Student: The target is ribosomal silencing factor RsfS from Ignavibacteria: MDSKLFAEKIANLVFNKKGYDVKIIDLKNLASFADYFVICSADSDTQVKAIADEIDDKLRDEGIKCWHKEGYTALQWVLLDYVDVVVHVFRKEAREFYNLEKLWGDAPGWVVEDPALKKAEPQKEVKIKETSSTKTRTTTRRKSSKS

The starting design is an 85-residue minibinder: MSKKEKILEKFFEKMDELLDQAKDPLFKRMLKVIFRTAFRKKLENKINDIEEEELLEKGKDVEKELKEIIDKINKKAKKKKKKKK

Predicted structure:
């Protein structure tokens, strides 16, 4: 699998457990340890573990093994090593301190948006003819719930 | 032991010396995982395709990058200690 596509796949799994501020850092133009970092935030130790487990479990279901896992004892920063892509699941405060995205200062990066929220931004009036009457499936509430 | 394998072992010994300069214990542990696990695996996968000169040059580039990263986080650790005082 292409490592960029793999990094984006992992980034999207973060949202299944409500991780946020998901960013991919492209390290290929540096003398770097990996092709990409995937970095995300959580608000509790339990959520850090839930995000990390979701990624590990879903990829394992597809036959993709994690080479090394680190940080499960303290749950402030969990690292999942997939060789070409390294995943970092942070408590918000730990992420602010380490600020990995600035440590590799010149590396390009981009934010990955939650697909459920993406529809709420681009077009509020999807159907002009349908008027402003509330069709449940066209309201922003439905998009954020992702059901 | 091949010449490339000797180059790799000396390289990782040197990188261990650099990693010991990281003052933040969690950061040091995480860098050791990234460096010794992910990077080592990438090099092992390519070792037969990499010329000795290229391997030596990549080692210097990684050393420089690691040094810069350690310096940045050590500065942050200093600032955190000043803030507590």
């Amino acid at each position: 699998m292409d490592s960029k596509l793999f990094a984006e796949k992992i980034a999207n799994l973060v949202f299944n457990k409500k991780g946020y501020d998901v960013k991919i850092i492209d390290l290929k133009n540096l003398a770097s340890f990996a092709d990409y970092f995937v970095i995300c935030s959580a608000d509790s130790d339990t959520q850090v573990k839930a995000i990390a487990d979701e990624i590990d479990d879903k990829l394992r279901d597809e036959g993709i093994k994690c080479w090394h896992k680190e940080g499960y004892t303290a749950l402030q920063w969990v690292l999942l090593d997939y060789v070409d892509v390294v995943v970092h699941v942070f408590r918000k405060e730990a992420r602010e301190f380490y600020n990995l995205e600035k440590l590799w200062g010149d590396a390009p990066g981009w934010v990955v948006e939650d697909p459920a929220l993406k529809k709420a931004e681009p077009q509020k009036e999807v159907k002009i003819k349908e008027t402003s009457s509330t069709k449940t499936r066209t309201t922003t509430r439905r998009k954020s719930s992702k059901s | 032991m091949s010449k490339k394998e000797k180059i790799l072992e000396k390289f990782f010994e040197k990188m261990d010396e650099l990693l010991d300069q990281a003052k933040d214990p969690l950061f040091k542990r995480m860098l050791k995982v990234i460096f010794r696990t992910a990077f080592r695996k990438k090099l092992e996968n390519k070792i037969n395709d990499i010329e000795e000169e290229e391997l030596l040059e990549k080692g210097k580039d990684v050393e420089k990058e690691l040094k810069e990263i350690i310096d940045k986080i050590n500065k942050k650790a200093k600032k955190k200690k000043k803030k507590k005082k």

Where do they meet?

Tutor: The binder's second helix lies across target strands carrying His68, Glu70, Trp77, Leu79 and Asp81, and reaches loops bearing Phe33, Asp35 and Asp84. Its third helix runs from the target's Ala31 and Phe33 toward Trp104, Leu103, Tyr98 and Phe97. All structures and binding effects here are computed predictions, not laboratory measurements.

Student: What does D20E/L26G do?

Tutor: Predicted binding is stronger, making this the running best. Binder position 20, in the first helix, has no steady target contact either way. In the second helix, Leu26 rests against the target's Trp77 and Tyr98, which glycine hardly reaches. Elsewhere, binder Met30 gains target Trp104 and binder Thr37 hydrogen-bonds to target Asp81. The interface may settle differently, but neither change can be credited alone.

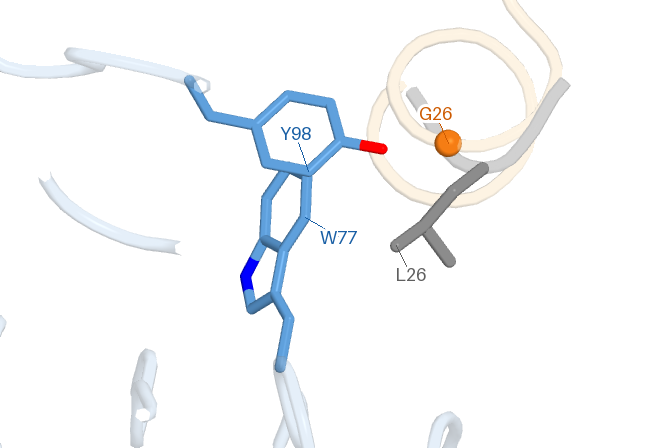
L26G beside target Trp77 and Tyr98, with the old side chain gray, the new one orange and target residues blue. Only one of the repeated predictions is pictured each time, with dashes for its possible hydrogen bonds; only those that persist from model to model count as bonds in the text.

Student: What about A38K, in the second helix?

Tutor: It is a poorer predicted binder. Binder Ala38 hydrogen-bonds through its backbone to target Asp81. Lysine gives that up, instead touching the target's Phe33 and Val83 and bonding to the Val83 backbone, while binder Thr37 loses target His68. A long side chain may disturb a close fit here.

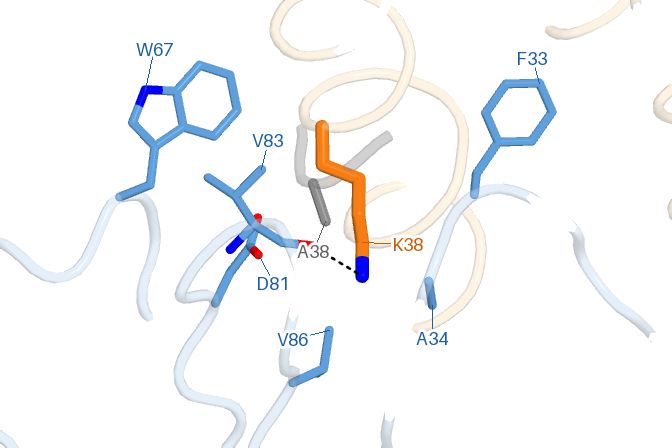
A38K among target Phe33, Asp81 and Val83.

Student: And V33L/I73M?

Tutor: Predicted binding weakens. Binder residue 33 keeps target Glu70 and trades Asp81 for His68 and Leu79. In the third helix, residue 73 moves from target Leu103 to Phe97 and Tyr98. Binder Met30 also loses target Trp104, so the longer side chains may displace useful packing.

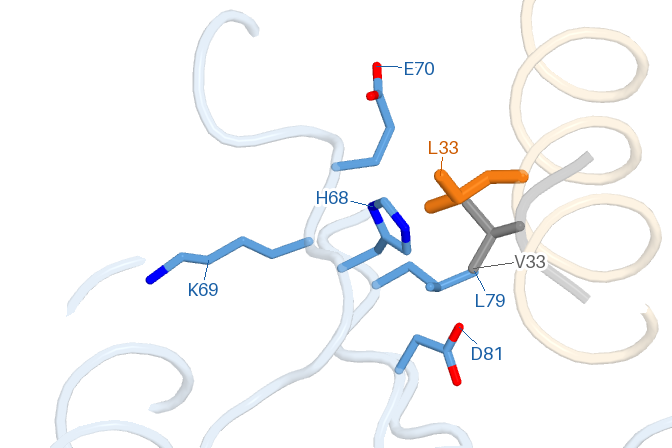
V33L near target His68, Glu70, Leu79 and Asp81.

Student: How does F35V/I73V compare?

Tutor: Predicted binding is about the same, and the running best stands. The smaller valines keep the same target partners, Phe33 for binder residue 35 and Leu103 for residue 73. Gains and losses elsewhere may offset each other.

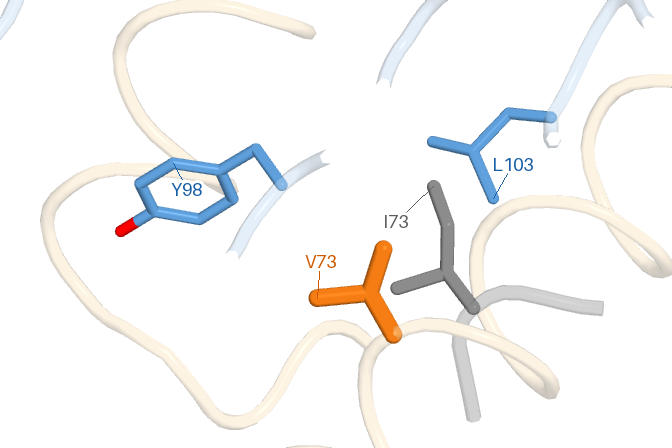
I73V beside target Tyr98 and Leu103.

Student: What happens with D61T?

Tutor: This is a better predicted binder and becomes the running best. Neither aspartate nor threonine at this third-helix position touches the target steadily, so contacts don't explain the gain. Removing a negative charge near an acidic target might help, but that is conjecture.

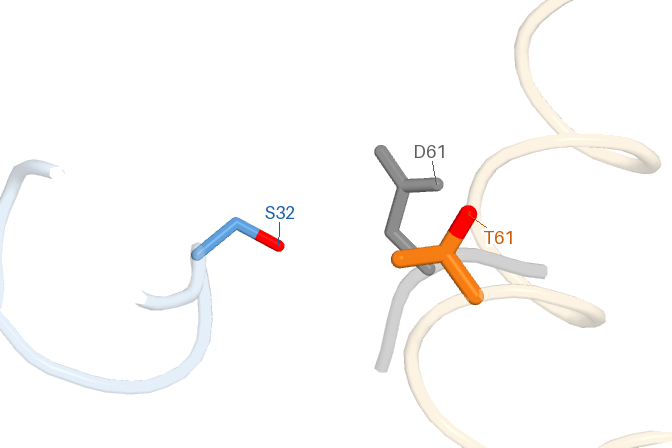
D61T with target Ser32 nearby.

Student: What about A38K/K76M?

Tutor: The pair gives weaker predicted binding. Binder Lys38 forms a salt bridge with target Asp81, but its neighbor Thr37 loses both Asp81 and His68. In the third helix, residue 76 exchanges a hydrogen bond to the target's Tyr98 backbone for contact with Asn99 and Leu103. Lys38 is suspect given its earlier showing, though this variant cannot separate the two.

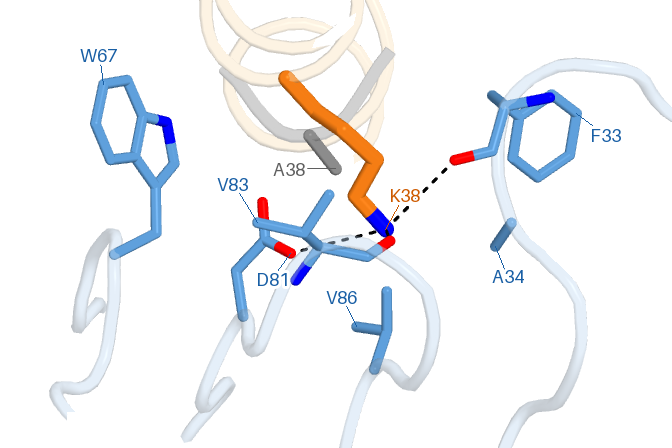
A38K near target Phe33, Asp81 and Val83.

Student: And V62F, in the third helix?

Tutor: Predicted binding is much weaker. Binder Val62 only grazes target Ser32, whereas phenylalanine reaches Phe33, Leu103 and Trp104. The binder shifts position, and its Met30 loses the target's His88, Leu100 and Trp104. The ring apparently finds hydrophobic partners at the expense of the existing fit.

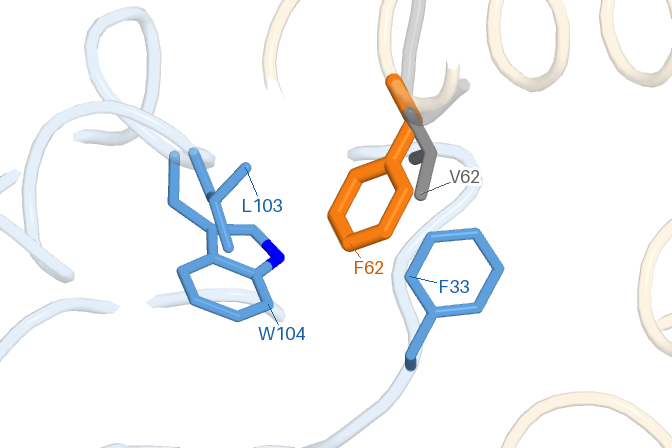
V62F by target Phe33, Leu103 and Trp104, with the old binder overlaid on the new pose.

Student: What comes of F39M/K80E?

Tutor: It is a far poorer predicted binder. Binder residue 39 still meets target Phe33 and adds Ser32, while residue 80 stays against target Phe97 despite its reversed charge. However, the binder's Phe27 and Met30 both lose target Leu100. Losing an aromatic pairing or adding negative charge could each be responsible.

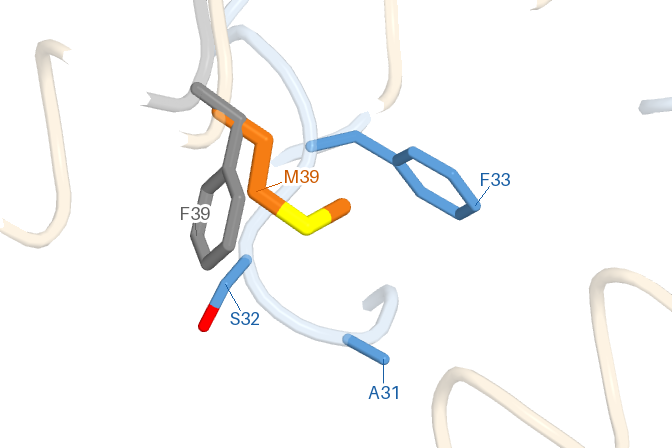
F39M beside target Ala31, Ser32 and Phe33.

Student: What does A38K do alone on the current running best?

Tutor: Predicted binding becomes much weaker. Lysine bridges to target Asp81 and touches Phe33, Ala34 and Val83, but alanine's backbone bond is gone. Farther away, binder Phe27 loses target Leu100, and binder Met30 loses Leu100 and Trp104. A salt bridge seemingly cannot repay that disturbance.

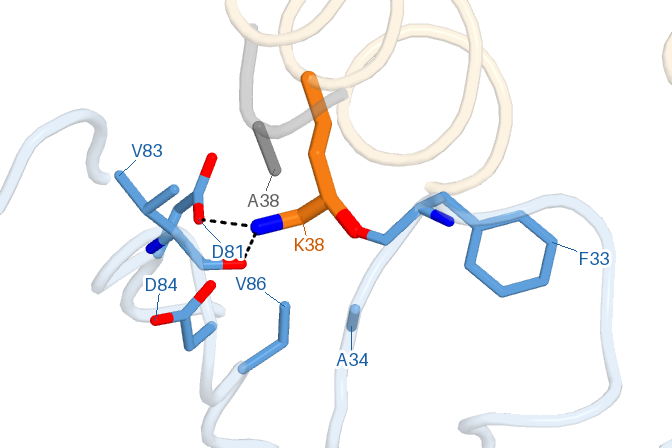
A38K among target Phe33, Ala34, Asp81 and Val83.

Student: And A38K/V62F together?

Tutor: This too is a much poorer predicted binder. The binder sits differently, with Lys38 bridging to target Asp81 and Phe62 against target Leu103 and Trp104. Binder Met30 loses the target's His88 and Leu100. Each enlargement is unfavorable alone, and neither rescues the other.

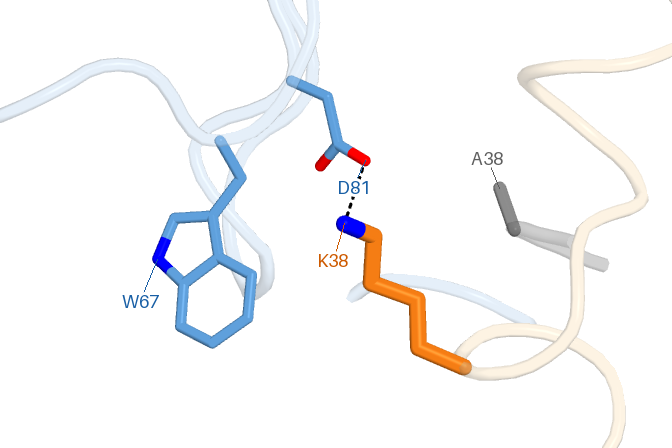
A38K near target Trp67 and Asp81, with the old binder superimposed on the new pose.

Student: How does T37Y/I69L fare?

Tutor: Predicted binding strengthens, and both changes enter the running best. Binder Tyr37 lacks threonine's hydrogen bond to target Asp81 but stays against His68, where an aromatic ring could offer broader contact. In the third helix, Leu69 keeps target Trp104 and adds Leu103, while binder Arg29 gains target Leu79. Either change could supply the benefit.

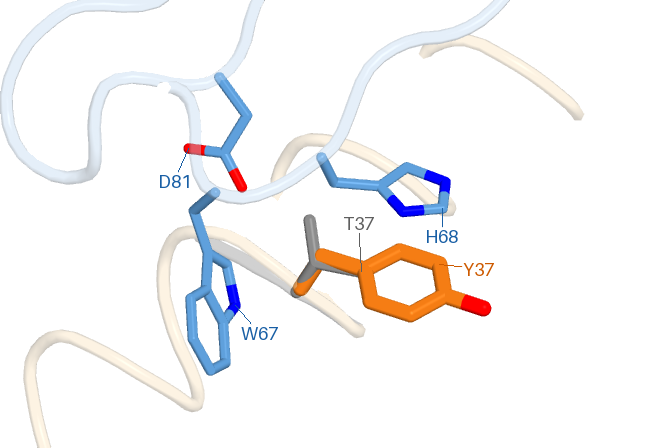
T37Y beside target Trp67, His68 and Asp81.

Student: What about K42R?

Tutor: Arginine makes a poorer predicted binder. Like Lys42 in the binder's second helix, it forms salt bridges with the target's Asp35 and Asp84. It also touches Phe33, Ala34 and Val83, while binder Val62 loses target Ser32. The charge is preserved, so the bulkier tip may be the problem.

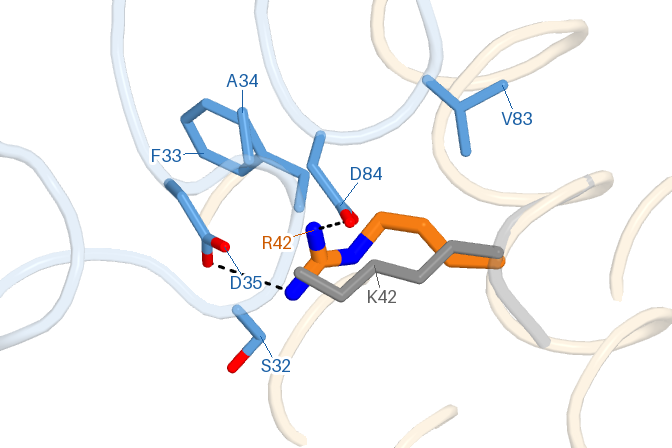
K42R among target Phe33, Asp35, Val83 and Asp84.

Student: And F35Y/E65T?

Tutor: Predicted binding is far weaker. Binder residue 35 meets target Phe33 with either ring. Glu65, in the third helix, lies along the target's Ala31, Ser32 and Phe33 and hydrogen-bonds to Ser32's side chain and backbone. The shorter threonine just brushes Ala31. That loss is the likelier cause, although tyrosine's hydroxyl may contribute.

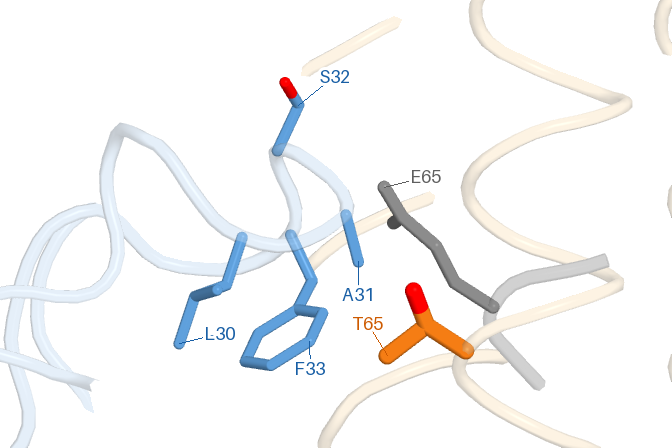
E65T beside target Ala31, Ser32 and Phe33.

Student: What does F27Y do?

Tutor: Predicted binding is essentially unchanged, so Phe27 stays. Both rings at this second-helix position nestle against the target's Tyr98, Leu100 and Leu103. Tyrosine adds a hydrogen bond to the Tyr98 backbone, perhaps only repaying the cost of taking its hydroxyl out of water.

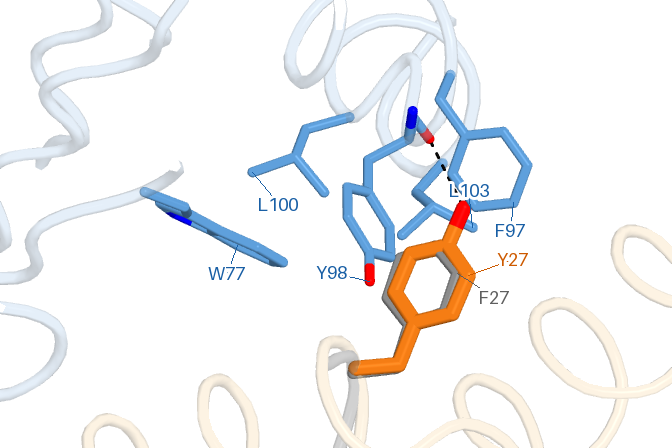
F27Y among target Tyr98, Leu100 and Leu103.

Student: What about K42E?

Tutor: It gives a much poorer predicted binder. The salt bridges to target Asp35 and Asp84 vanish, and glutamate finds no lasting partner, plausibly because those aspartates repel it. Binder Ala38 also loses its backbone bond to target Asp81.

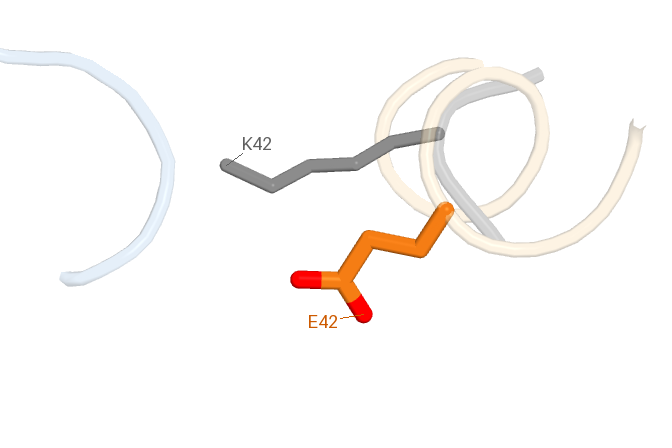
K42E, with the old binder overlaid on the new pose and no target residue close enough to draw.

Student: How does F27V/K76I turn out?

Tutor: Predicted binding is much weaker. Binder Val27 keeps target Tyr98 but falls short of Leu100 and Leu103. Residue 76 trades hydrogen bonds with the target's Tyr98 and Asn99 backbone for contact with Lys102 and Leu103, and binder Asp24 loses its bond to Tyr98. Removing the ring may leave a hydrophobic gap, but the changes aren't separated.

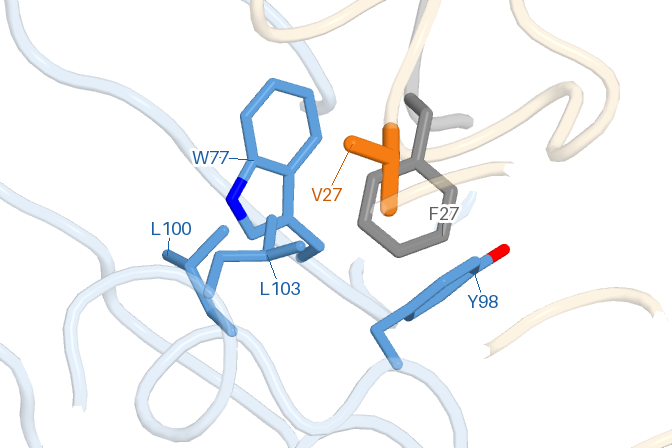
F27V near target Trp77, Tyr98, Leu100 and Leu103.

Student: And Y37K?

Tutor: This variant is a far poorer predicted binder. Lysine still touches target His68, but binder Phe27 loses target Leu100, and binder Met30 loses His88 and Leu100. A flexible, charged chain may seat the helix less well than tyrosine's ring.

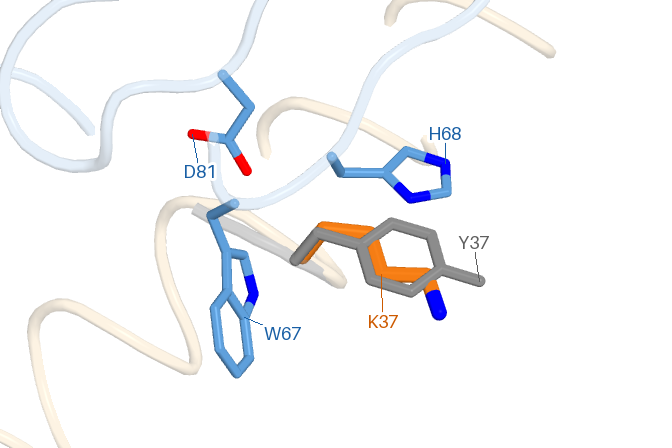
Y37K beside target Trp67, His68 and Asp81.

Student: What does K76M do by itself?

Tutor: Predicted binding is stronger, and it becomes the running best. Methionine gives up lysine's hydrogen bonds to the target's Tyr98 and Asn99 backbone and settles against Leu103, though binder Phe27 loses target Leu100. Nonpolar contact may be worth more here than exposed hydrogen bonds. This also suggests that Lys38 drives the decline in A38K/K76M.

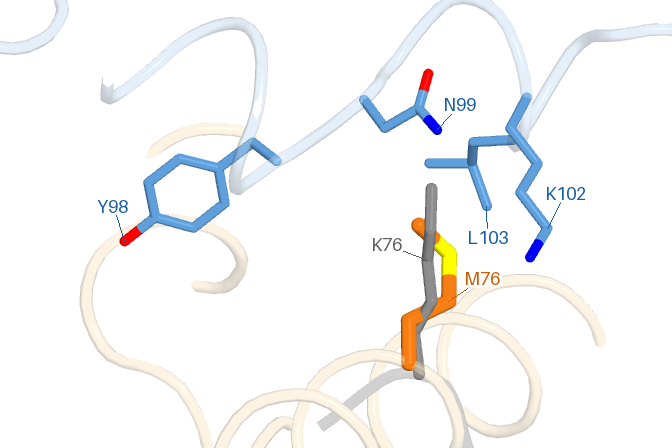
K76M near target Tyr98, Asn99 and Leu103.

Student: And L8I/E68P?

Tutor: Predicted binding hardly moves, and neither change is kept. Binder positions 8 and 68, in the first and third helices, make no steady target contact before or after. Binder Lys72 gains a hydrogen bond to the target's Leu103 backbone without evident benefit.

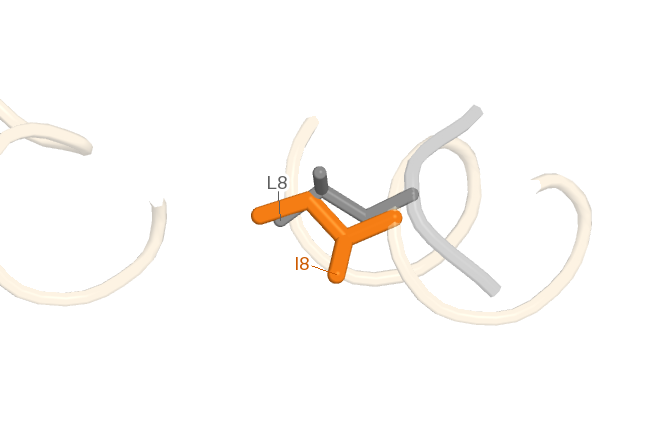
L8I, with no target residue near enough to show.

Student: Which design is best overall?

Tutor: The one carrying D20E/L26G/T37Y/D61T/I69L/K76M, a much better predicted binder than the start, with a confidently modelled interface: MSKKEKILEKFFEKMDELLEQAKDPGFKRMLKVIFRYAFRKKLENKINDIEEEELLEKGKTVEKELKELIDKINKMAKKKKKKKK

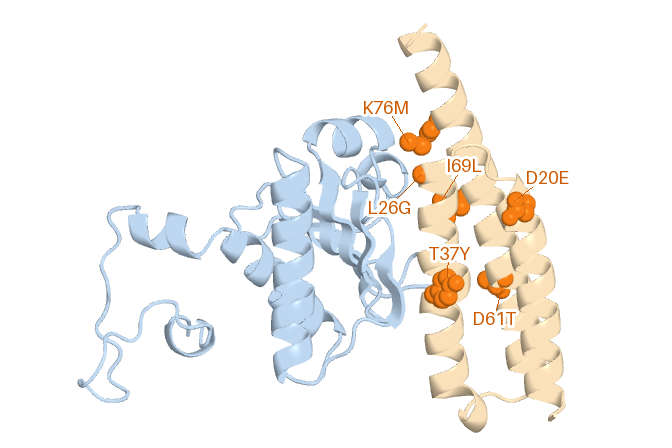
The final complex, with the target pale blue, the binder pale orange and side chains that differ from the start as orange spheres.

Student: So what does this target want from a binder?

Tutor: The predictions favor a hydrophobic center. Binder Met30 lies against the target's Trp77, Leu79, His88, Leu100 and Trp104, and many weaker variants lose some of those contacts. Around it, they favor an aromatic ring at binder position 27 by target Tyr98, leucine at 69 and methionine at 76 by target Leu103, tyrosine at 37 by target His68, and nonpolar residues at 35 and 39 by target Phe33.

At the polar edge, they favor binder Lys42 facing target Asp35 and Asp84, Glu65 reaching target Ser32, and a small Ala38 whose backbone meets target Asp81. They disfavor lysine at binder positions 37 and 38, phenylalanine at 62, and glutamate or even arginine at 42. Above all, avoid extra bulk that wins local contacts while unseating the hydrophobic center.